Scientist: What is the target, and where does the binder sit?

Colleague: The target is Suppressor of kinetochore protein mutant, from Alveolata. The binder, a nanobody, sits where an exposed strand runs beside a helix. All structures and outcomes here are computed, not measured.

Scientist: The target sequence is: MSDDAAAVKVRTSDGVVVSIPLKAACFSILVKNMVDDASGSINDEEIPLPNVSSKILNKVVQWCEYHVNNPVSVINKPLKMGGRLRDNGVSEWDDKFLELPEKELFDVMLAANFMDIKPLLELCCASLFI

The starting nanobody, numbered sequentially along its chain, is: DVQLVESGGGLVQPGGSLRLSCAASGRAFSDLNMGWFRQAPGKEREFVVAISRGGTTYDAVSLEGRFTISRDNAKNTVYLQINSLRPEDTAVYYCASWAGPGGPIGSDEDVYAYWGQGTLVTVSS

The predicted pose of the binder on its target:
């Protein structure tokens, strides 16, 4: 019997509907709160993400999907400025994930902030300020 | 690399349904992000739907949920279910994939590294 995993639908700023498996979607506290508040099925509602494009959401979702089964890095504090993220406790996968053009990384950071994905927000902030 | 073969195209009447298949070989299917594109006569190729290796789906809003993507990792196959077919859905439908770690899934066809030959869907008017 196939597992009919629950999913959450979001609508991006550029008009793409994205159906995200619940385990990945719940990295977002925004999404988790809306799922918890919808006593009943959330499946029929699209959660608007008016300031997140499908391109940027794809990056956010990729991170969330990976970390469903892989522990999130704990960033060493204080940050060693001028070094590499791996010198601050960030995994190789997360380090490679953050190899983005600076403008794109900034947009991912804003999306993580809007969606309240604190561990992703922290990774993006660390990457931008090293 | 990856070889993609579409099947299931054909002639259907308006209001009908059709299920397209795309069989993948040459690489671990569970690592692939998969998408469907279509190209109507005289038009540019356009994005239809995509599914990540983690199961997240992306749907073009203009198609209003009539197109559903799914994947069966055990059979190395992705499916496109097309419902409530209209004459404007007449097109060649292409399966595409991207296997790199990270990387976008979405409407930008330039990010898809592997493409099938396409299967024709004709909706009679």
């Amino acid at each position: 019997m196939s597992d009919d995993a629950a999913a959450v639908k979001v609508r991006t700023s550029d008009g793409v509907v994205v159906s995200i498996p619940l385990k990945a979607a719940c990295f977002s506290i925004l999404v988790k709160n809306m799922v918890d508040d919808a006593s009943g099925s959330i499946n029929d509602e699209e959660i608007p993400l008016p300031n997140v494009s499908s391109k940027i959401l794809n990056k956010v979702v990729q991170w969330c999907e990976y970390h469903v089964n892989n522990p999130v890095s704990v960033i060493n504090k204080p940050l060693k400025m001028g070094g590499r993220l791996r010198d601050n406790g960030v995994s190789e996968w997360d380090d490679k994930f953050l190899e983005l053009p600076e403008k794109e990384l900034f947009d991912v950071m804003l999306a993580a902030n809007f969606m309240d994905i604190k561990p992703l927000l922290e990774l993006c902030c660390a990457s931008l300020f090293i | 690399d990856v070889q993609l073969v579409e099947s299931g195209g054909g002639l259907v009447q308006p209001g009908g349904s059709l299920r397209l298949s795309c069989a993948a070989s040459g690489r671990a299917f569970s690592d692939l992000n998969m998408g469907w594109f279509r190209q109507a006569p005289g038009k540019e190729r356009e994005f239809v739907v995509a599914i990540s290796r983690g199961g997240t789906t992306y749907d073009a809003v203009s198609l209003e949920g009539r197109f559903t993507i799914s994947r069966d990792n055990a059979k190395n196959t992705v499916y496109l279910q097309i419902n409530s077919l209209r004459p404007e859905d007449t097109a060649v439908y292409y399966c595409a994939s991207w296997a790199g770690p990270g990387g976008p899934i979405g409407s930008d066809e330039d990010v898809y590294a592997y493409w099938g030959q396409g299967t024709l869907v004709t909706v009679s008017s």

Which parts meet?

Colleague: In the binder's CDR2 loop, Thr57 and Asp59 pair backbone to backbone with the target strand, while Ser52, Thr56 and Tyr58 reach the helix. The CDR3 loop also meets the helix, and the binder's framework Val61 rests against the strand.

Scientist: Each candidate mutates the best binder so far, the reference. How does Asp59 to Asn with Gly103 to Arg rank against the start?

Colleague: They look equivalent in the predictions, so the start remains the reference. Asn59 keeps the backbone hydrogen bond to target Val17, which needs no particular side chain. Arg103 keeps a backbone bond to target Gln62 but loses the one to Asn58.

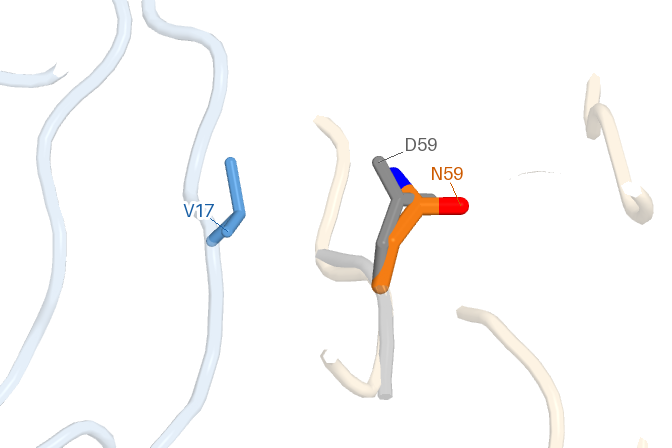
Asp59 to Asn beside target Val17, with the old side chain gray, the new one orange and target residues blue. In every panel, a dashed line is a polar contact in that particular model; the text goes by what most predictions agree on, which may be fewer bonds.

Scientist: Does Thr57 to Pro with Gly102 to Ser weaken or strengthen the association?

Colleague: It is predicted to weaken it greatly, and the binder cannot be placed reliably. Thr57 paired with target Ser19, while Gly102 only grazed target Gln62. Proline lacks a backbone NH and could disrupt strand pairing, though this candidate does not separate the mutations.

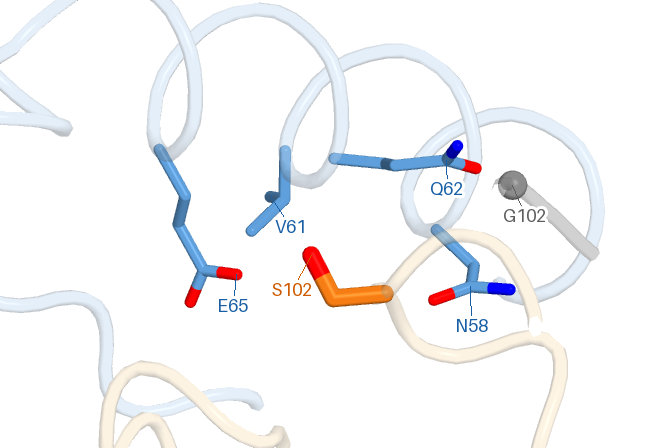
Gly102 to Ser near target Asn58, Gln62 and Glu65, with the variant laid onto the earlier pose.

Scientist: Imagine Thr56 to Asn with Gly102 to Ser. How would affinity compare?

Colleague: Predicted affinity is lower, with no dependable pose. Thr56 packed against target Ile20 and Val61 and hydrogen-bonded to Glu65. Asparagine remains polar but lacks threonine's methyl group, so it may fit that partly greasy spot poorly.

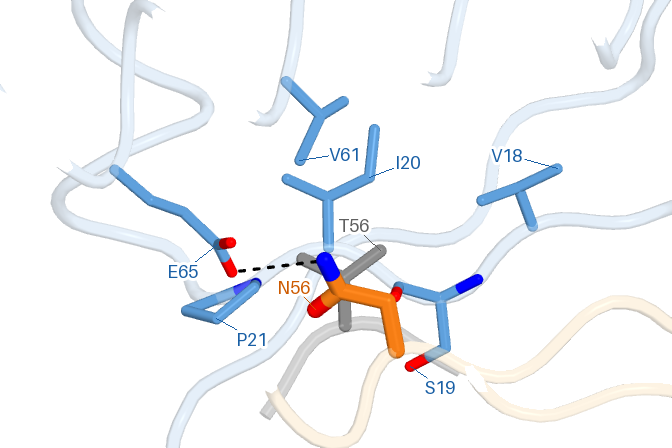
Thr56 to Asn near target Ile20, Val61 and Glu65.

Scientist: Suppose Gly102 to Ser and Gly103 to Leu were present. Would the binder be poorer?

Colleague: No, it is modelled as about as good, and the reference stays. Ser102 hydrogen-bonds to target Lys59. Leu103 keeps the backbone bond to target Asn58 and packs against it, but loses the bond to Gln62. Since Ser102 is tolerated here, the earlier losses probably came from its partner mutations.

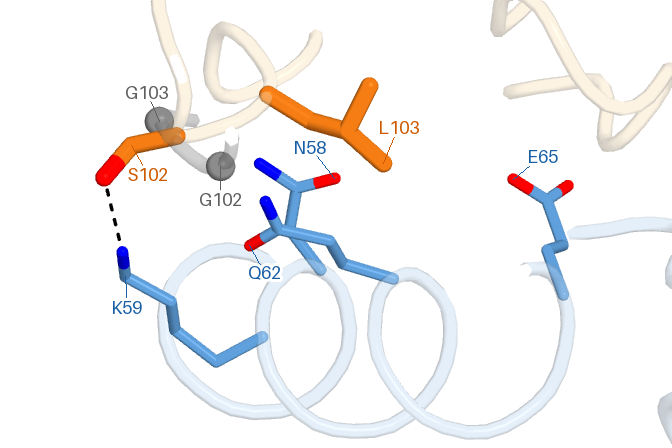
Gly102 to Ser and Gly103 to Leu near target Asn58, Lys59 and Gln62.

Scientist: Which binds more strongly, the reference or Gly54 to Lys with Thr56 to Met?

Colleague: The reference, by a wide predicted margin. The candidate's pose is uncertain. Gly54 only brushed target Pro21 and Glu65, and methionine removes the Thr56 hydroxyl that bonded to that glutamate. Two long side chains may also crowd the loop.

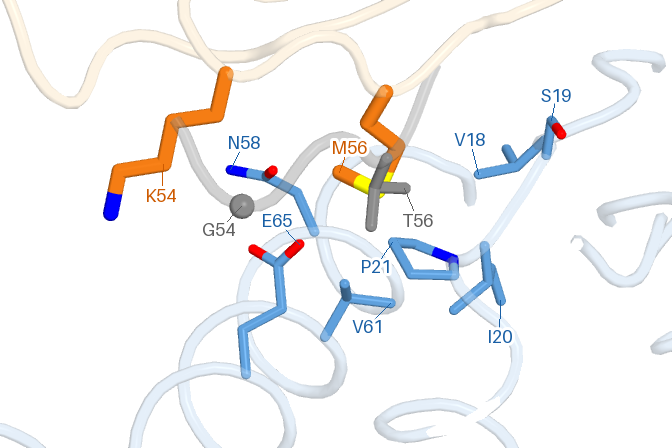
Gly54 to Lys and Thr56 to Met near target Ile20, Pro21 and Glu65.

Scientist: Does Ser52 to Asp with Thr56 to Ser strengthen or weaken binding?

Colleague: It sharply weakens predicted binding, leaving no trustworthy pose. Both original residues hydrogen-bonded to target Glu65. Aspartate could repel that acid, while serine gives up the methyl group suited to target Ile20 and Val61.

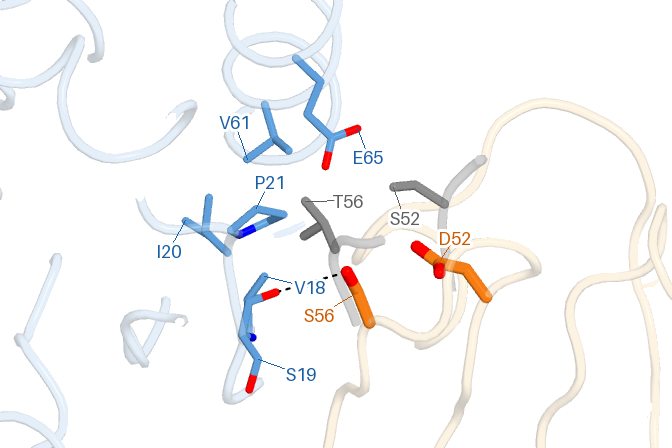
Ser52 to Asp and Thr56 to Ser near target Ile20, Val61 and Glu65.

Scientist: Picture Thr56 to Glu with Asp59 to Trp. What happens to affinity?

Colleague: It is expected to be far lower, and the new contacts are uncertain. Glu56 would put a negative charge where threonine bonded to target Glu65. Asp59 held target Val17 through its backbone, so tryptophan's part is harder to judge.

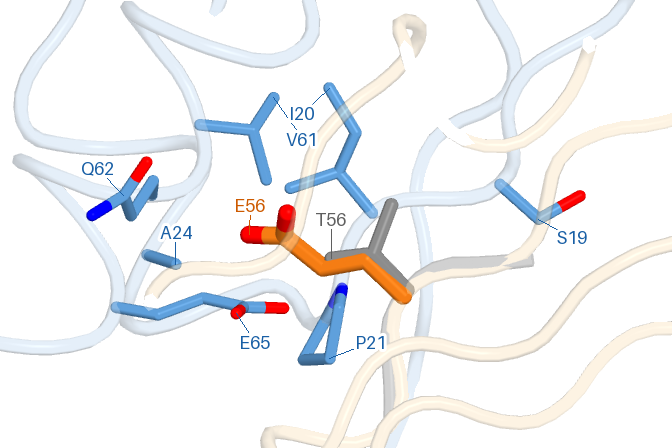
Thr56 to Glu near target Ile20, Val61 and Glu65, with the variant laid onto the earlier pose.

Scientist: With Arg53 to Trp and Ser107 to Arg, would this be a poorer binder?

Colleague: No, a better one by prediction, and it becomes the reference. Neither old residue had a lasting contact. Trp53 now lies against target Glu65 and Tyr66, while Arg107 in CDR3 hydrogen-bonds to the backbone of target Asp14 and packs against Val16. A broad ring and a long hydrogen-bond donor seem to extend the interface, though either could account for the gain.

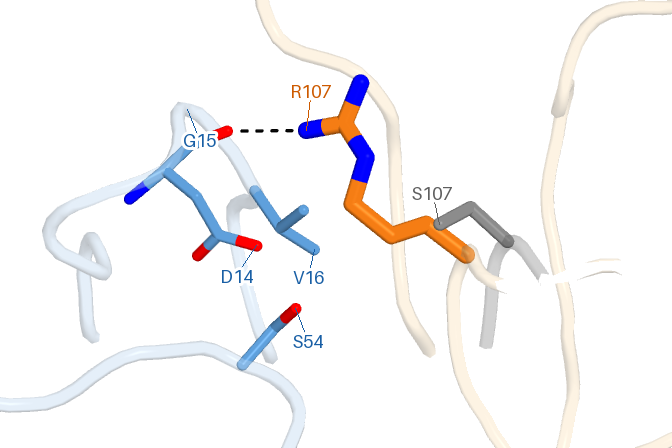
Ser107 to Arg near target Asp14, Gly15 and Val16.

Scientist: Rank Tyr58 to Arg with Arg107 to Tyr against that reference.

Colleague: The reference is predicted to bind far more strongly. The candidate has no clear placement. Tyr58 covered target Val16 and Val18 and bonded to Asn58, and a charged side chain probably suits those valines badly. Tyr107 may also forfeit the bond to target Asp14.

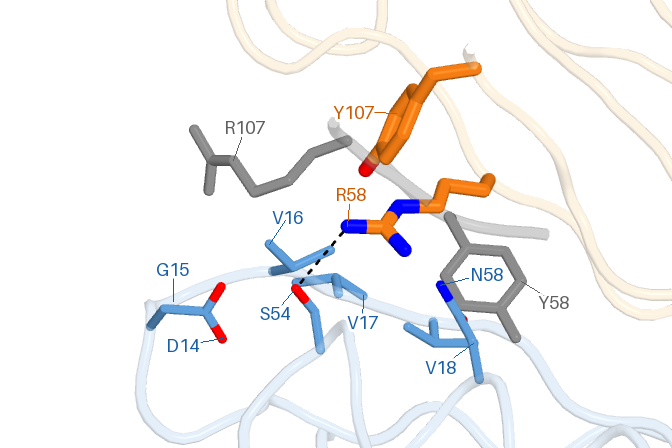
Tyr58 to Arg and Arg107 to Tyr near target Asp14, Val16, Val18 and Asn58.

Scientist: Does Gly102 to Thr with Arg107 to Lys weaken or strengthen the association?

Colleague: It strengthens the modelled association, and both mutations carry forward. Thr102 reaches target Trp93, where glycine merely skimmed Gln62. Lys107 loses the packing against target Val16 but keeps the bond to the Asp14 backbone and adds a salt bridge to that residue. Both the new packing and the charge pairing plausibly help.

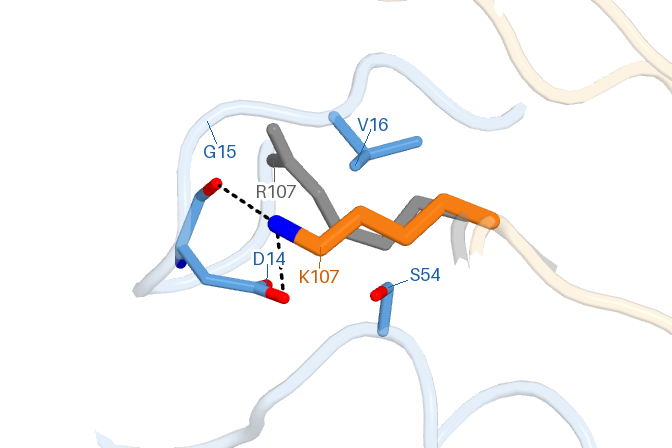
Arg107 to Lys near target Asp14 and Val16.

Scientist: Imagine only Thr56 to Tyr and Tyr58 to Leu differ. How would affinity compare?

Colleague: Computed affinity is much lower, without a credible pose. Tyrosine may be too large for threonine's place against target Ile20 and Val61. Leucine stays hydrophobic, but lacks the ring that covered target Val16 and Val18 and the hydroxyl for Asn58.

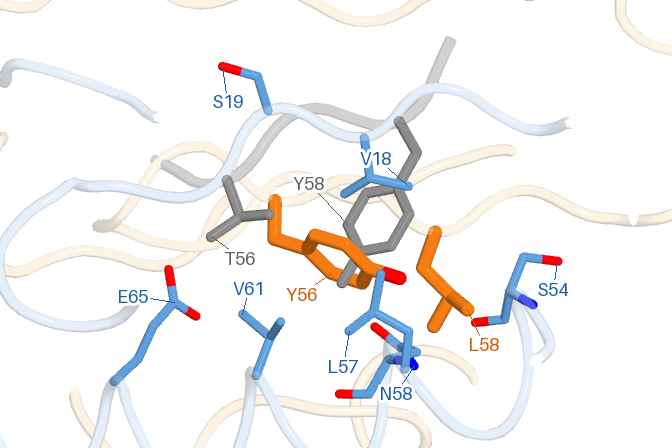
Thr56 to Tyr and Tyr58 to Leu near target Val18, Asn58, Val61 and Glu65.

Scientist: Suppose we have Gly55 to Asn and Thr57 to Asp. Is the binder poorer?

Colleague: Yes, it is predicted to be poorer. Asn55, like glycine, hardly meets the target, and Asp57 still pairs with target Ser19. However, neighbouring binder Thr56 loses its backbone bond to target Glu65, suggesting that the loop shifts.

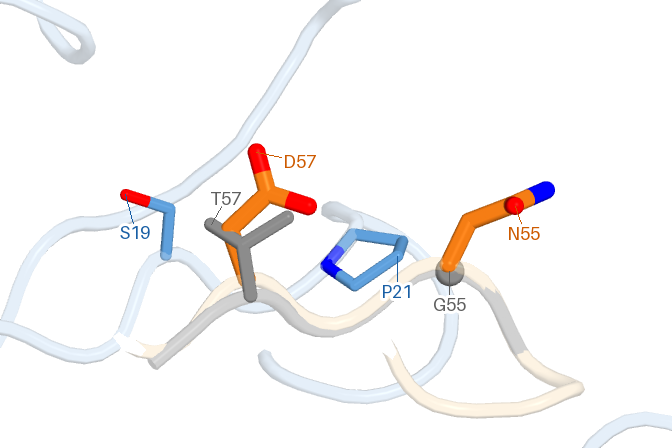
Gly55 to Asn and Thr57 to Asp near target Ser19 and Pro21.

Scientist: Which is stronger, Ser52 to Asp with Thr102 to Ser, or the reference?

Colleague: The reference, according to the predictions. Asp52 replaces a hydrogen bond to target Glu65 with a nearby like charge. Ser102 loses the packing against target Trp93 and only brushes Lys59 and Gln62. Repulsion and the missing methyl group could each contribute.

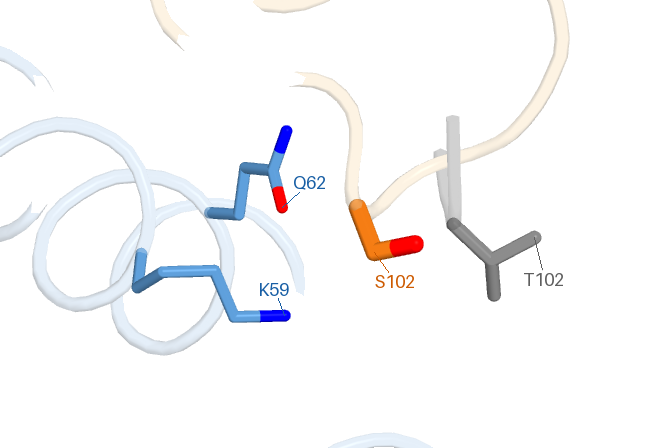
Thr102 to Ser near target Lys59 and Gln62, with the old binder laid onto the new pose.

Scientist: Does Tyr58 to Phe with Asp59 to Ala weaken or strengthen binding?

Colleague: Neither, as modelled, so the reference stands. Phe58 still packs against target Val16, Val18 and Asn58 without tyrosine's hydrogen bond, suggesting that the ring matters more than the hydroxyl. Ala59 retains the backbone pairing with target Val17.

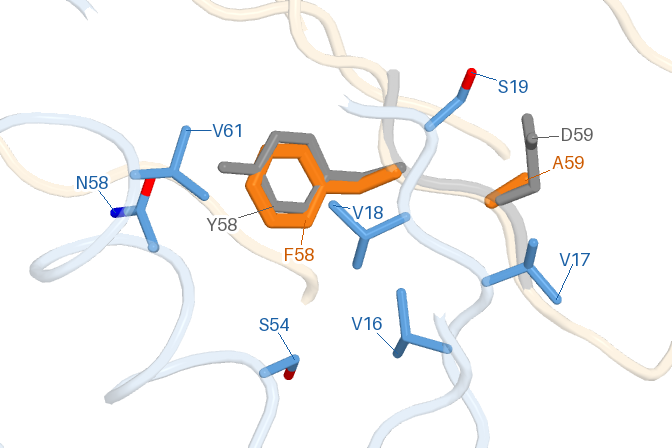
Tyr58 to Phe and Asp59 to Ala near target Val16, Val17, Val18 and Asn58.

Scientist: Imagine Gly54 to Ala with Pro104 to Gly. Where would affinity stand?

Colleague: Predicted affinity is higher, making this the reference. Ala54 turns a glancing touch on target Glu65 into packing, while Gly104 drops proline's faint contacts with target Asn58 and Gln62. Yet binder Trp53 leaves target Tyr66, and binder Thr56 loses its backbone bond to Glu65, so contacts do not fully explain the gain. That bond's loss probably cannot alone explain the earlier setback with Asn55 and Asp57, either.

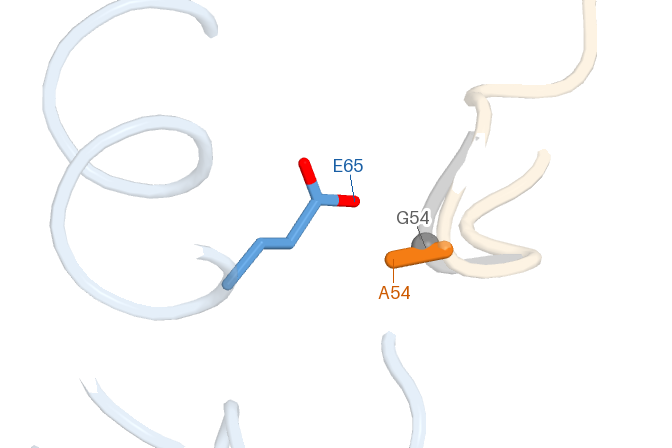
Gly54 to Ala beside target Glu65.

Scientist: Which design is best overall?

Colleague: That one, with a confident modelled interface and far stronger predicted binding than the start. It carries Trp53, Ala54, Thr102, Gly104 and Lys107: DVQLVESGGGLVQPGGSLRLSCAASGRAFSDLNMGWFRQAPGKEREFVVAISWAGTTYDAVSLEGRFTISRDNAKNTVYLQINSLRPEDTAVYYCASWAGPTGGIGKDEDVYAYWGQGTLVTVSS

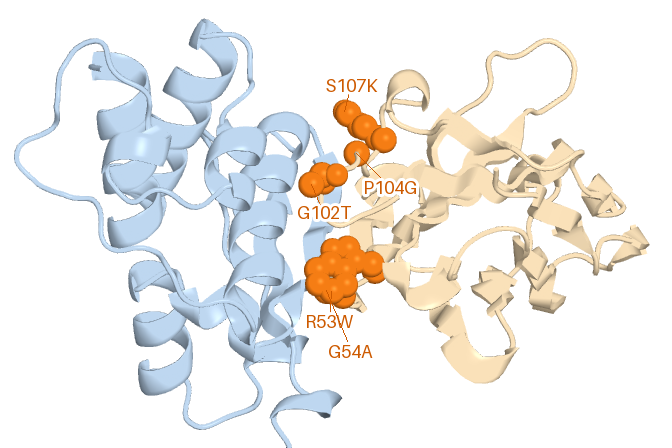
The final complex, with the target pale blue, the binder pale orange and side chains that differ from the start as orange spheres.

Scientist: What does this target want from a binder?

Colleague: The predictions favor a CDR2 whose backbone pairs with the target strand at binder positions 57 and 59, with latitude in the side chain at 59. They favor threonine at 56, combining compact packing with a hydrogen bond, and an aromatic ring at 58 over the target valines. Around target Glu65, the preferred binder set is a small donor, Ser52, with Trp53 and Ala54 for packing. In CDR3, it is Thr102 against target Trp93 and a positive Lys107 beside target Asp14.

The predictions disfavor acids near target Glu65, replacing binder Thr56, proline or aspartate at 57, and losing the ring at 58. Because the mutations come in pairs, these single-position preferences remain inferences.